The target is profilin from Archosauria.

Target sequence: QPVEIDMIVGKDREGFFTNGLTLGAKKCSVIRDSLYVDGDCTMDIRTKSQGGEPTYNVAVGRAGRVLVFVMGKEGVHGGGLNKKAYSMAKYLRDSGF

Starting binder sequence: QTFPPFDLRRAAAGGDRLLFKDPDGYRWQVEAVERDASGRLVVTFRNTDPDDPEATFIRIILL

Here is the predicted structure of the unmutated complex.
């Protein structure tokens, strides 16, 4: 959803901690934001359970022209996903994105 | 079957069925190439590597 992407890349780095955000209309919490921190460029997000469904972690990586979303398997912690998002974003940035 | 290095331009141009290897050597397959309502290119990769315990898919959005 375009508005969801605009929220993620927007200048307001604080409102989504209070209000959450959505990914594919799924309500999510922001766990950690370093999307615009040089040397990191990642963001950690977790889905909220609605109706008893499992929660999932999502890591976001930013390059110059792309966002990378790494969706975790059920029960997977965010640290490995963050590393994957970081590596992919770095690779894409080094490739001209 | 070969897994060339990850190449977003080829994935976007080639569509479904292309296979790639990520920078850490895990194996992925292009699952979808789409445009969102704003015209942004969205490429979805499904993890096909049985040894990867962590990720289900990757989605890349060109801004």
């Amino acid at each position: 959803q375009p508005v969801e992407i605009d929220m993620i890349v927007g200048k307001d780095r604080e409102g989504f901690f209070t209000n959450g955000l959505t990914l594919g209309a799924k309500k999510c919490s922001v766990i950690r934001d370093s999307l615009y921190v040089d040397g990191d460029c990642t963001m950690d997000i977790r889905t909220k359970s609605q109706g008893g469904e499992p929660t999932y972690n999502v890591a976001v990586g930013r390059a110059g022209r792309v966002l990378v979303f790494v969706m975790g398997k059920e029960g997977v912690h965010g640290g490995g996903l963050n590393k994957k998002a970081y590596s992919m974003a770095k690779y894409l940035r080094d490739s001209g994105f | 079957q070969t897994f060339p290095p990850f190449d977003l331009r080829r994935a976007a141009a080639g569509g479904d069925r292309l296979l790639f290897k990520d920078p850490d050597g895990y194996r992925w397959q292009v699952e979808a190439v789409e445009r969102d309502a704003s015209g942004r290119l969205v490429v979805t990769f499904r993890n096909t590597d049985p040894d990867d315990p962590e990720a289900t898919f990757i989605r890349i959005i060109l801004l």

All structures and outcomes here come from computed models assessed at the binding interface, not from measurements.

## Round 1: L8Q+L63F

Binder L8 rests on target L92 and F97, while L63 lies against target R65, V66 and L67 and makes a backbone hydrogen bond to R65. The pair is predicted to be harmful, so the starting design remains the current lead. No reliable bound arrangement emerges, leaving no contacts to explain the result.

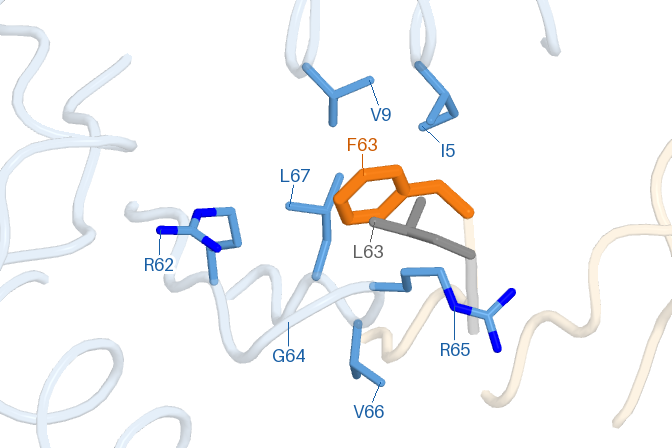
L63F near target V9, R65, V66 and L67, with the old side chain gray, the new one orange and target residues blue. In every panel, a dashed line is a polar contact in that particular model; the text counts only contacts that most of the models share.

## Round 2: A55Y+T56S

Binder A55 touches target K84, and T56 pairs its backbone with target M71. This variant is predicted to bind more tightly and becomes the current lead. Y55 reaches target V70 and L81 as well as K84, probably covering nonpolar surface that alanine cannot. S56 keeps the backbone bond and leans on M71, and binder D24 replaces D52 in a salt bridge with K84.

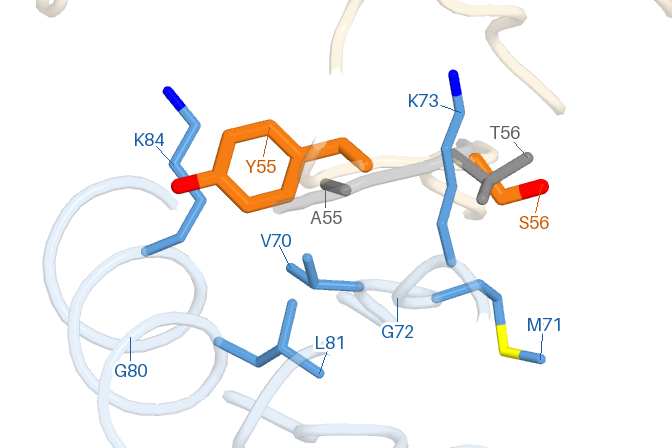
A55Y+T56S with target V70, M71, L81 and K84.

## Round 3: P4E+Y55A

Binder P4 has no lasting contact, whereas Y55 spans target V70, L81 and K84. The result is a poorer predicted binder. E4 also stays clear of the target, and A55 retains only K84. This points to the tyrosine as the useful part of round 2, though P4E may have its own cost.

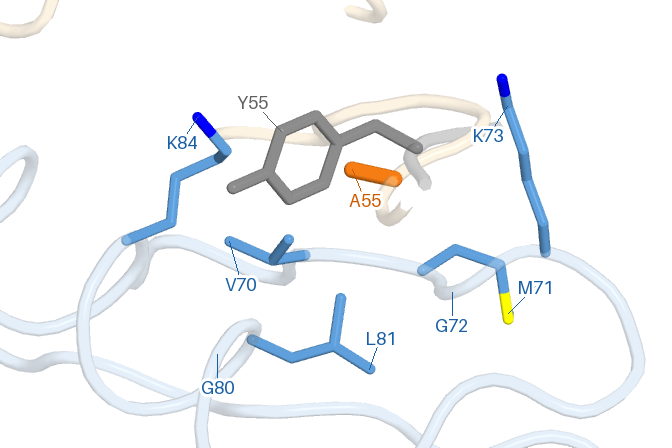
Y55A with target V70, L81 and K84.

## Round 4: A37I+I58F

Binder A37 sits against target P2, and I58, in the binder's last strand, against target V70. The predicted effect is strongly negative. I37 still meets P2, and F58 adds target M88, but binder F6 loses M88 and Y91, and L8 loses L92. The larger ring may crowd the neighboring hydrophobic contacts.

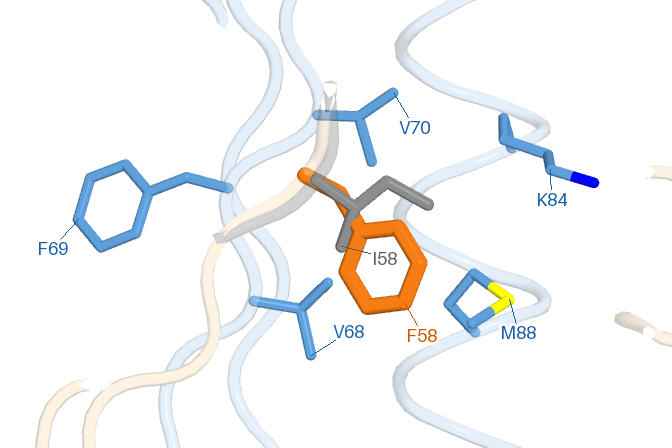
I58F with target V70, K84 and M88.

## Round 5: P5Y+L8W

Binder P5 grazes target Y91, and L8, in the helix, contacts target L92 and F97. The variant is inferior by the score. Y5 only brushes the target, W8 keeps F97 alone, and binder I60 also loses L92. Tryptophan may be too bulky for the space leucine fills.

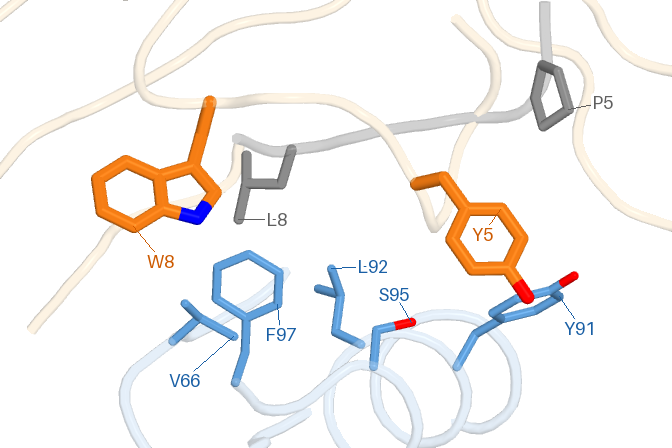
P5Y+L8W with target Y91, L92, S95 and F97.

## Round 6: F6V+P23W

Binder F6 nestles against target M88, Y91 and L92, with its backbone hydrogen-bonded to Y91. Binder P23 also touches Y91. Binding is predicted to be weaker. W23 adds target S87, but V6 merely skims F97, and binder L8 and R9 lose contacts too. Valine is probably too small to anchor this segment.

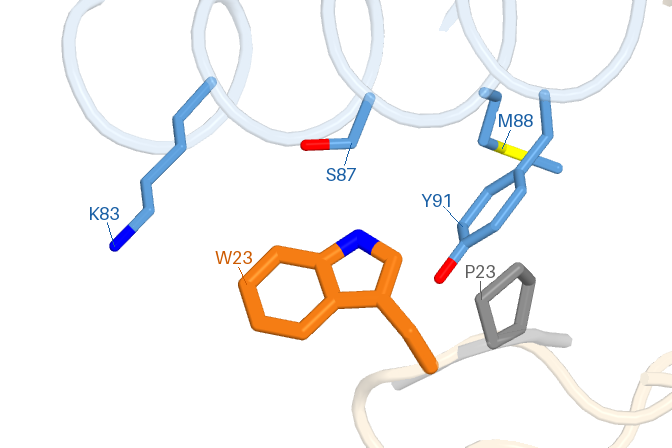
P23W with target S87, M88 and Y91.

## Round 7: F6H+L62M

These swaps replace binder F6, on target M88, Y91 and L92, and binder L62, on target V66. They are predicted to be harmful. M62 keeps V66, while H6 leaves the patch and only grazes F97. A smaller, more polar ring seems a poor substitute for phenylalanine.

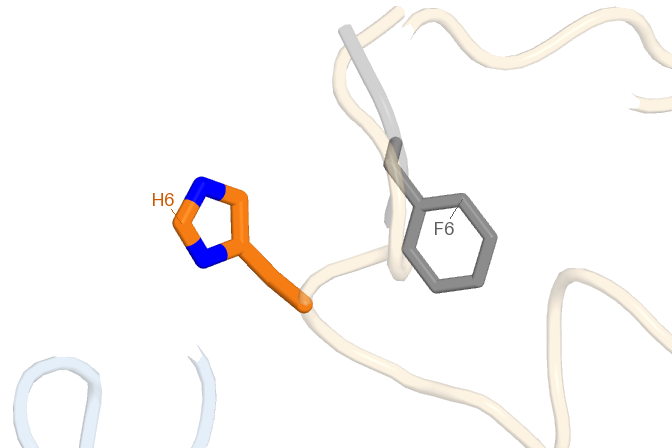
F6H, with the old binder laid onto the new pose and no target residue close enough to draw.

## Round 8: Y55R+I61L

Binder Y55 covers target V70, L81 and K84. I61 touches target I5 and F69 and pairs its backbone with L67. This design is a much poorer predicted binder. R55 has only a backbone bond to target K73, L61 loses F69, and binder F6 comes off M88 and Y91. Arginine probably suits neither the nonpolar patch nor the positive K84, although L61 may share the blame.

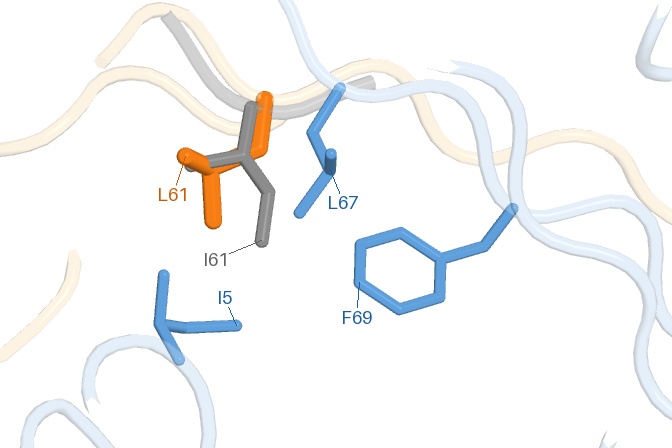
I61L with target I5, L67 and F69.

## Round 9: D24E+F57I

Binder D24 forms a salt bridge with target K84, and F57 meets target M71 through both packing and a backbone bond. The predicted effect is negative. E24 and I57 preserve those interactions, so the contacts offer no clear explanation.

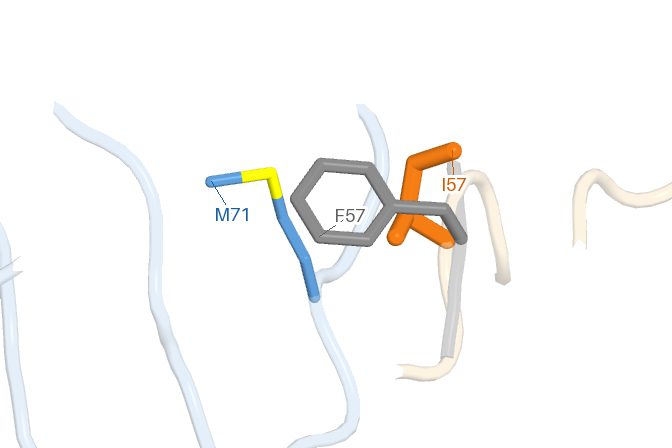
F57I with target M71.

## Round 10: P53D+L63D

Binder P53 lightly touches target K73 and V76. The terminal L63 lies against target V9, R65, V66 and L67. The variant is predicted to bind more weakly. D53 stays marginal, and D63 holds only R65, without a salt bridge. Putting charge on a largely hydrophobic patch is the likely cost.

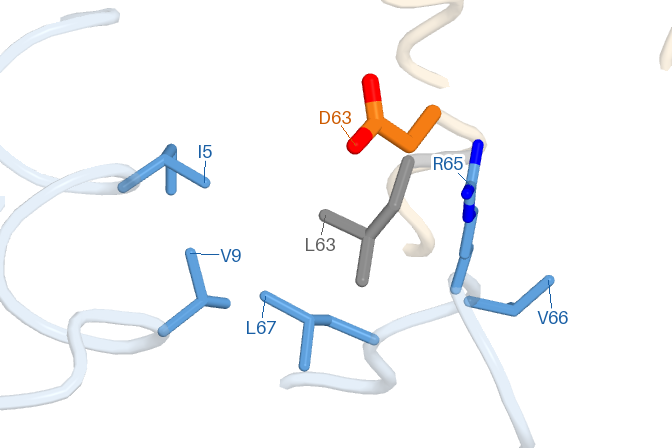
L63D with target V9, R65, V66 and L67.

## Round 11: Y26D+E54G

Binder Y26 just reaches target K84, and E54 makes a backbone bond to target K73. Superior by the score, this design becomes the current lead. D26 forms a salt bridge with K84, and G54 keeps the backbone bond. Binder D24 gains a hydrogen bond to target S87, and D52 trades its backbone bond to K73 for a salt bridge. Better charge pairing plausibly helps, though the swaps cannot be separated.

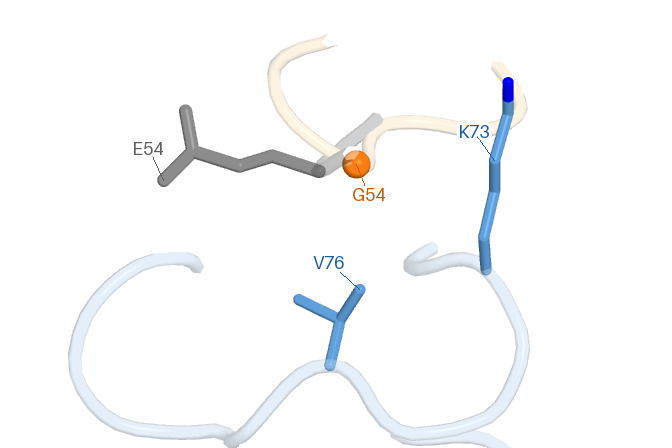
E54G with target K73 and V76.

## Round 12: R9K+S56L

Binder R9 rests on target F97 and hydrogen-bonds to the backbone of S95, despite the like charge of nearby R65. Binder S56 contacts target M71. The pair is predicted to be harmless but no improvement, and is not kept. K9 only brushes F97, while L56 adds target Y56, G72 and K73, so a loss and a gain may cancel.

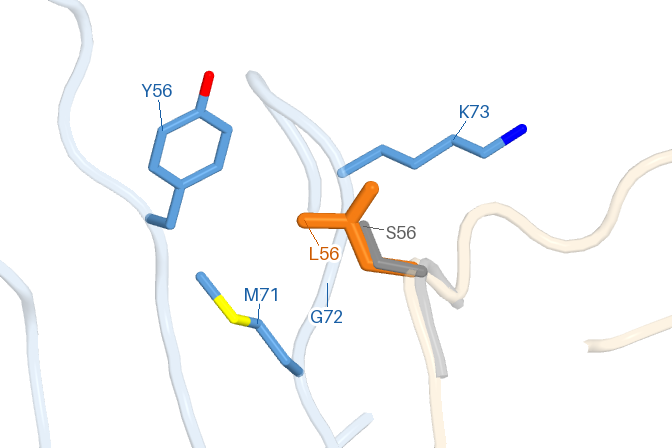
S56L with target Y56, M71, G72 and K73.

## Round 13: R9A+L63H

Binder R9 engages target S95 and F97, and L63 covers target V9 and R65 through L67. Weaker binding is predicted. H63 retains leucine's contacts, but A9 loses the hydrogen bond and hardly reaches F97. Either the shortened side chain or histidine's polarity could be responsible.

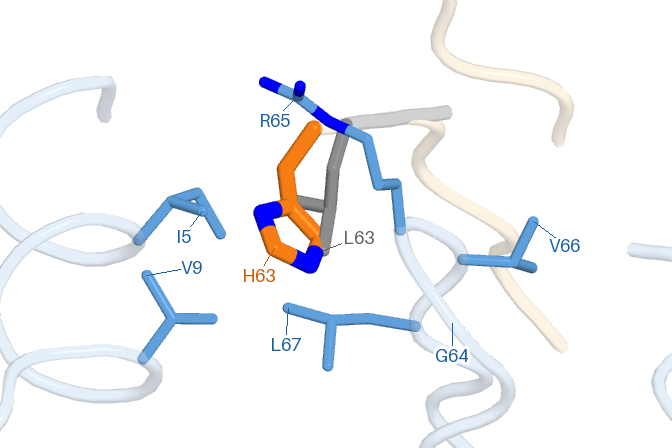
L63H with target V9, R65, V66 and L67.

## Round 14: R9Q+D24T

Binder R9, on target S95 and F97, changes along with D24, which bonds to target K84 and S87. The variant is inferior by the score. Q9 only skims F97, and T24 offers K84 a hydrogen bond in place of a salt bridge. Both losses probably outweigh any relief of repulsion from target R65.

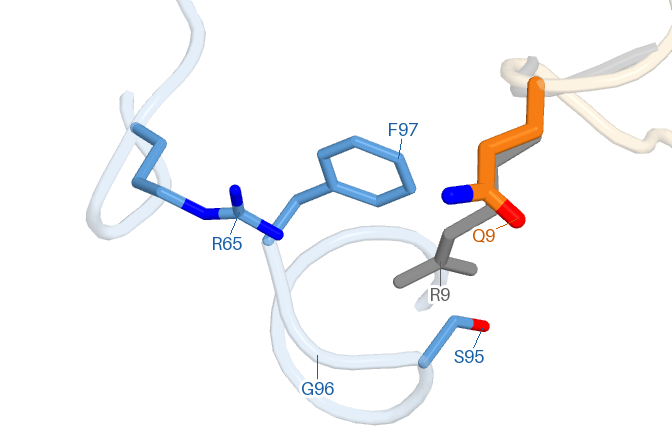
R9Q with target R65, S95 and F97.

## Round 15: R17G+S56P

Binder R17 has no persistent target contact, and S56 touches target M71 and pairs with its backbone. These swaps are predicted to be helpful and enter the current lead. G17 remains off the interface, P56 rests on target K73, and both P56 and binder F57 lack the earlier M71 contacts. Proline may stiffen the loop, but the contacts do not explain the gain.

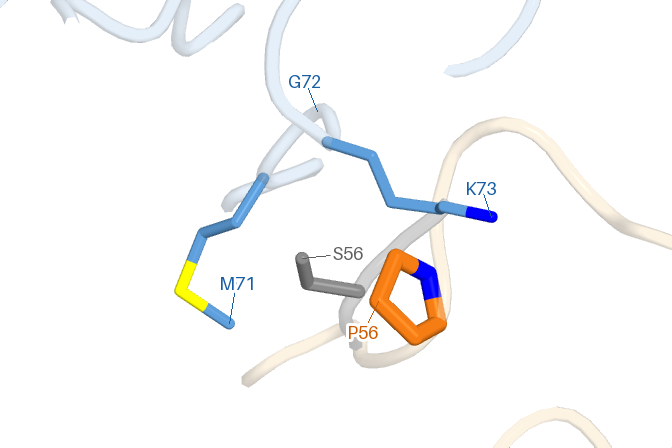
S56P with target M71, G72 and K73.

## Round 16: D36N+P56E

Binder D36 touches target P2, and P56 touches target K73. The predicted effect is neutral, and the current lead stands. N36 loosens from P2, while E56 keeps K73 and, along with binder F57, regains backbone pairing with target M71. Proline therefore seems dispensable here.

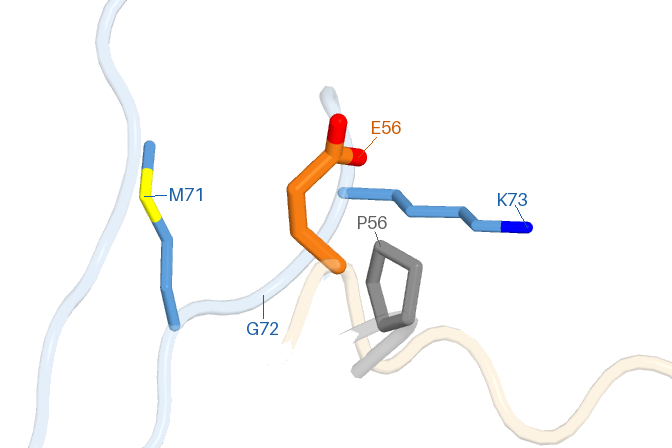
P56E with target M71, G72 and K73.

## Round 17: G54E+Y55R

Binder G54 has a backbone bond to target K73, and Y55 lies across target V70, L81 and K84. This is a poorer predicted binder. E54 touches target V76 but loses the bond, and R55 finds no stable partner. As in round 8, arginine appears unable to replace the ring.

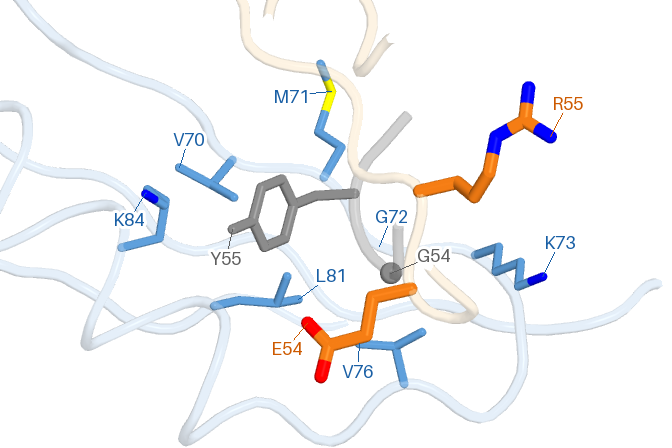
G54E+Y55R with target V70, K73, V76, L81 and K84.

## Round 18: F6Y+D22R

Binder F6 contacts target M88 and Y91, while D22 touches M88 and forms a salt bridge with target K84. The pair is predicted to be very harmful. Neither new residue holds on to the target, and binder L8 and R9 lose contacts as well. R22 likely repels K84, and the added hydroxyl of Y6 may fit poorly.

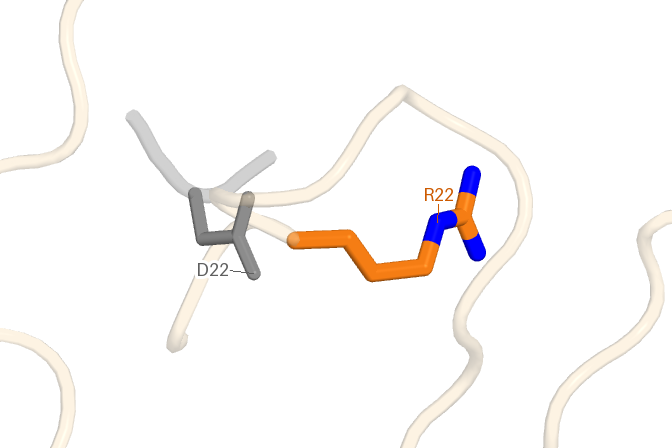
D22R, with the old binder laid onto the new pose and no target residue close enough to draw.

## What this target wants

The best design is that of round 15, carrying R17G+Y26D+E54G+A55Y+T56P. It is a far better predicted binder than the start, with a confidently modelled interface.

Final binder sequence: QTFPPFDLRRAAAGGDGLLFKDPDGDRWQVEAVERDASGRLVVTFRNTDPDDPGYPFIRIILL

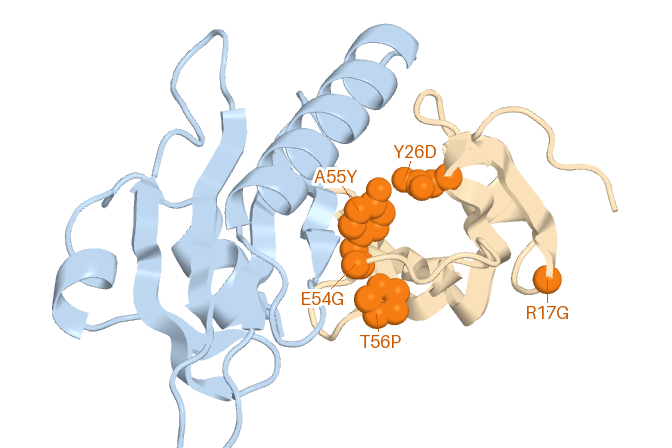
The final complex, with the target pale blue, the binder pale orange and side chains that differ from the start as orange spheres.

The predictions favor a binder strand whose backbone pairs with target R65, L67 and F69 through positions 63, 61 and 59. Along it they favor aliphatic side chains: I58 on target V70, I60 on V66, V68 and L92, I61 on I5 and F69, and L63 by V9. Beside the strand, binder F6 and L8 cover the target's M88, Y91, L92 and F97, and R9 reaches S95.

Around target K84, the models favor an aromatic ring at binder position 55 and acids at 22, 24 and 26, with D52 pairing with target K73. Position 56 appears tolerant.

Since swaps came in pairs, the cautions are inferences. The predictions disfavor arginine at binder positions 22 and 55, large rings at 8 and 58, polar residues at 63, and each replacement tried for F6.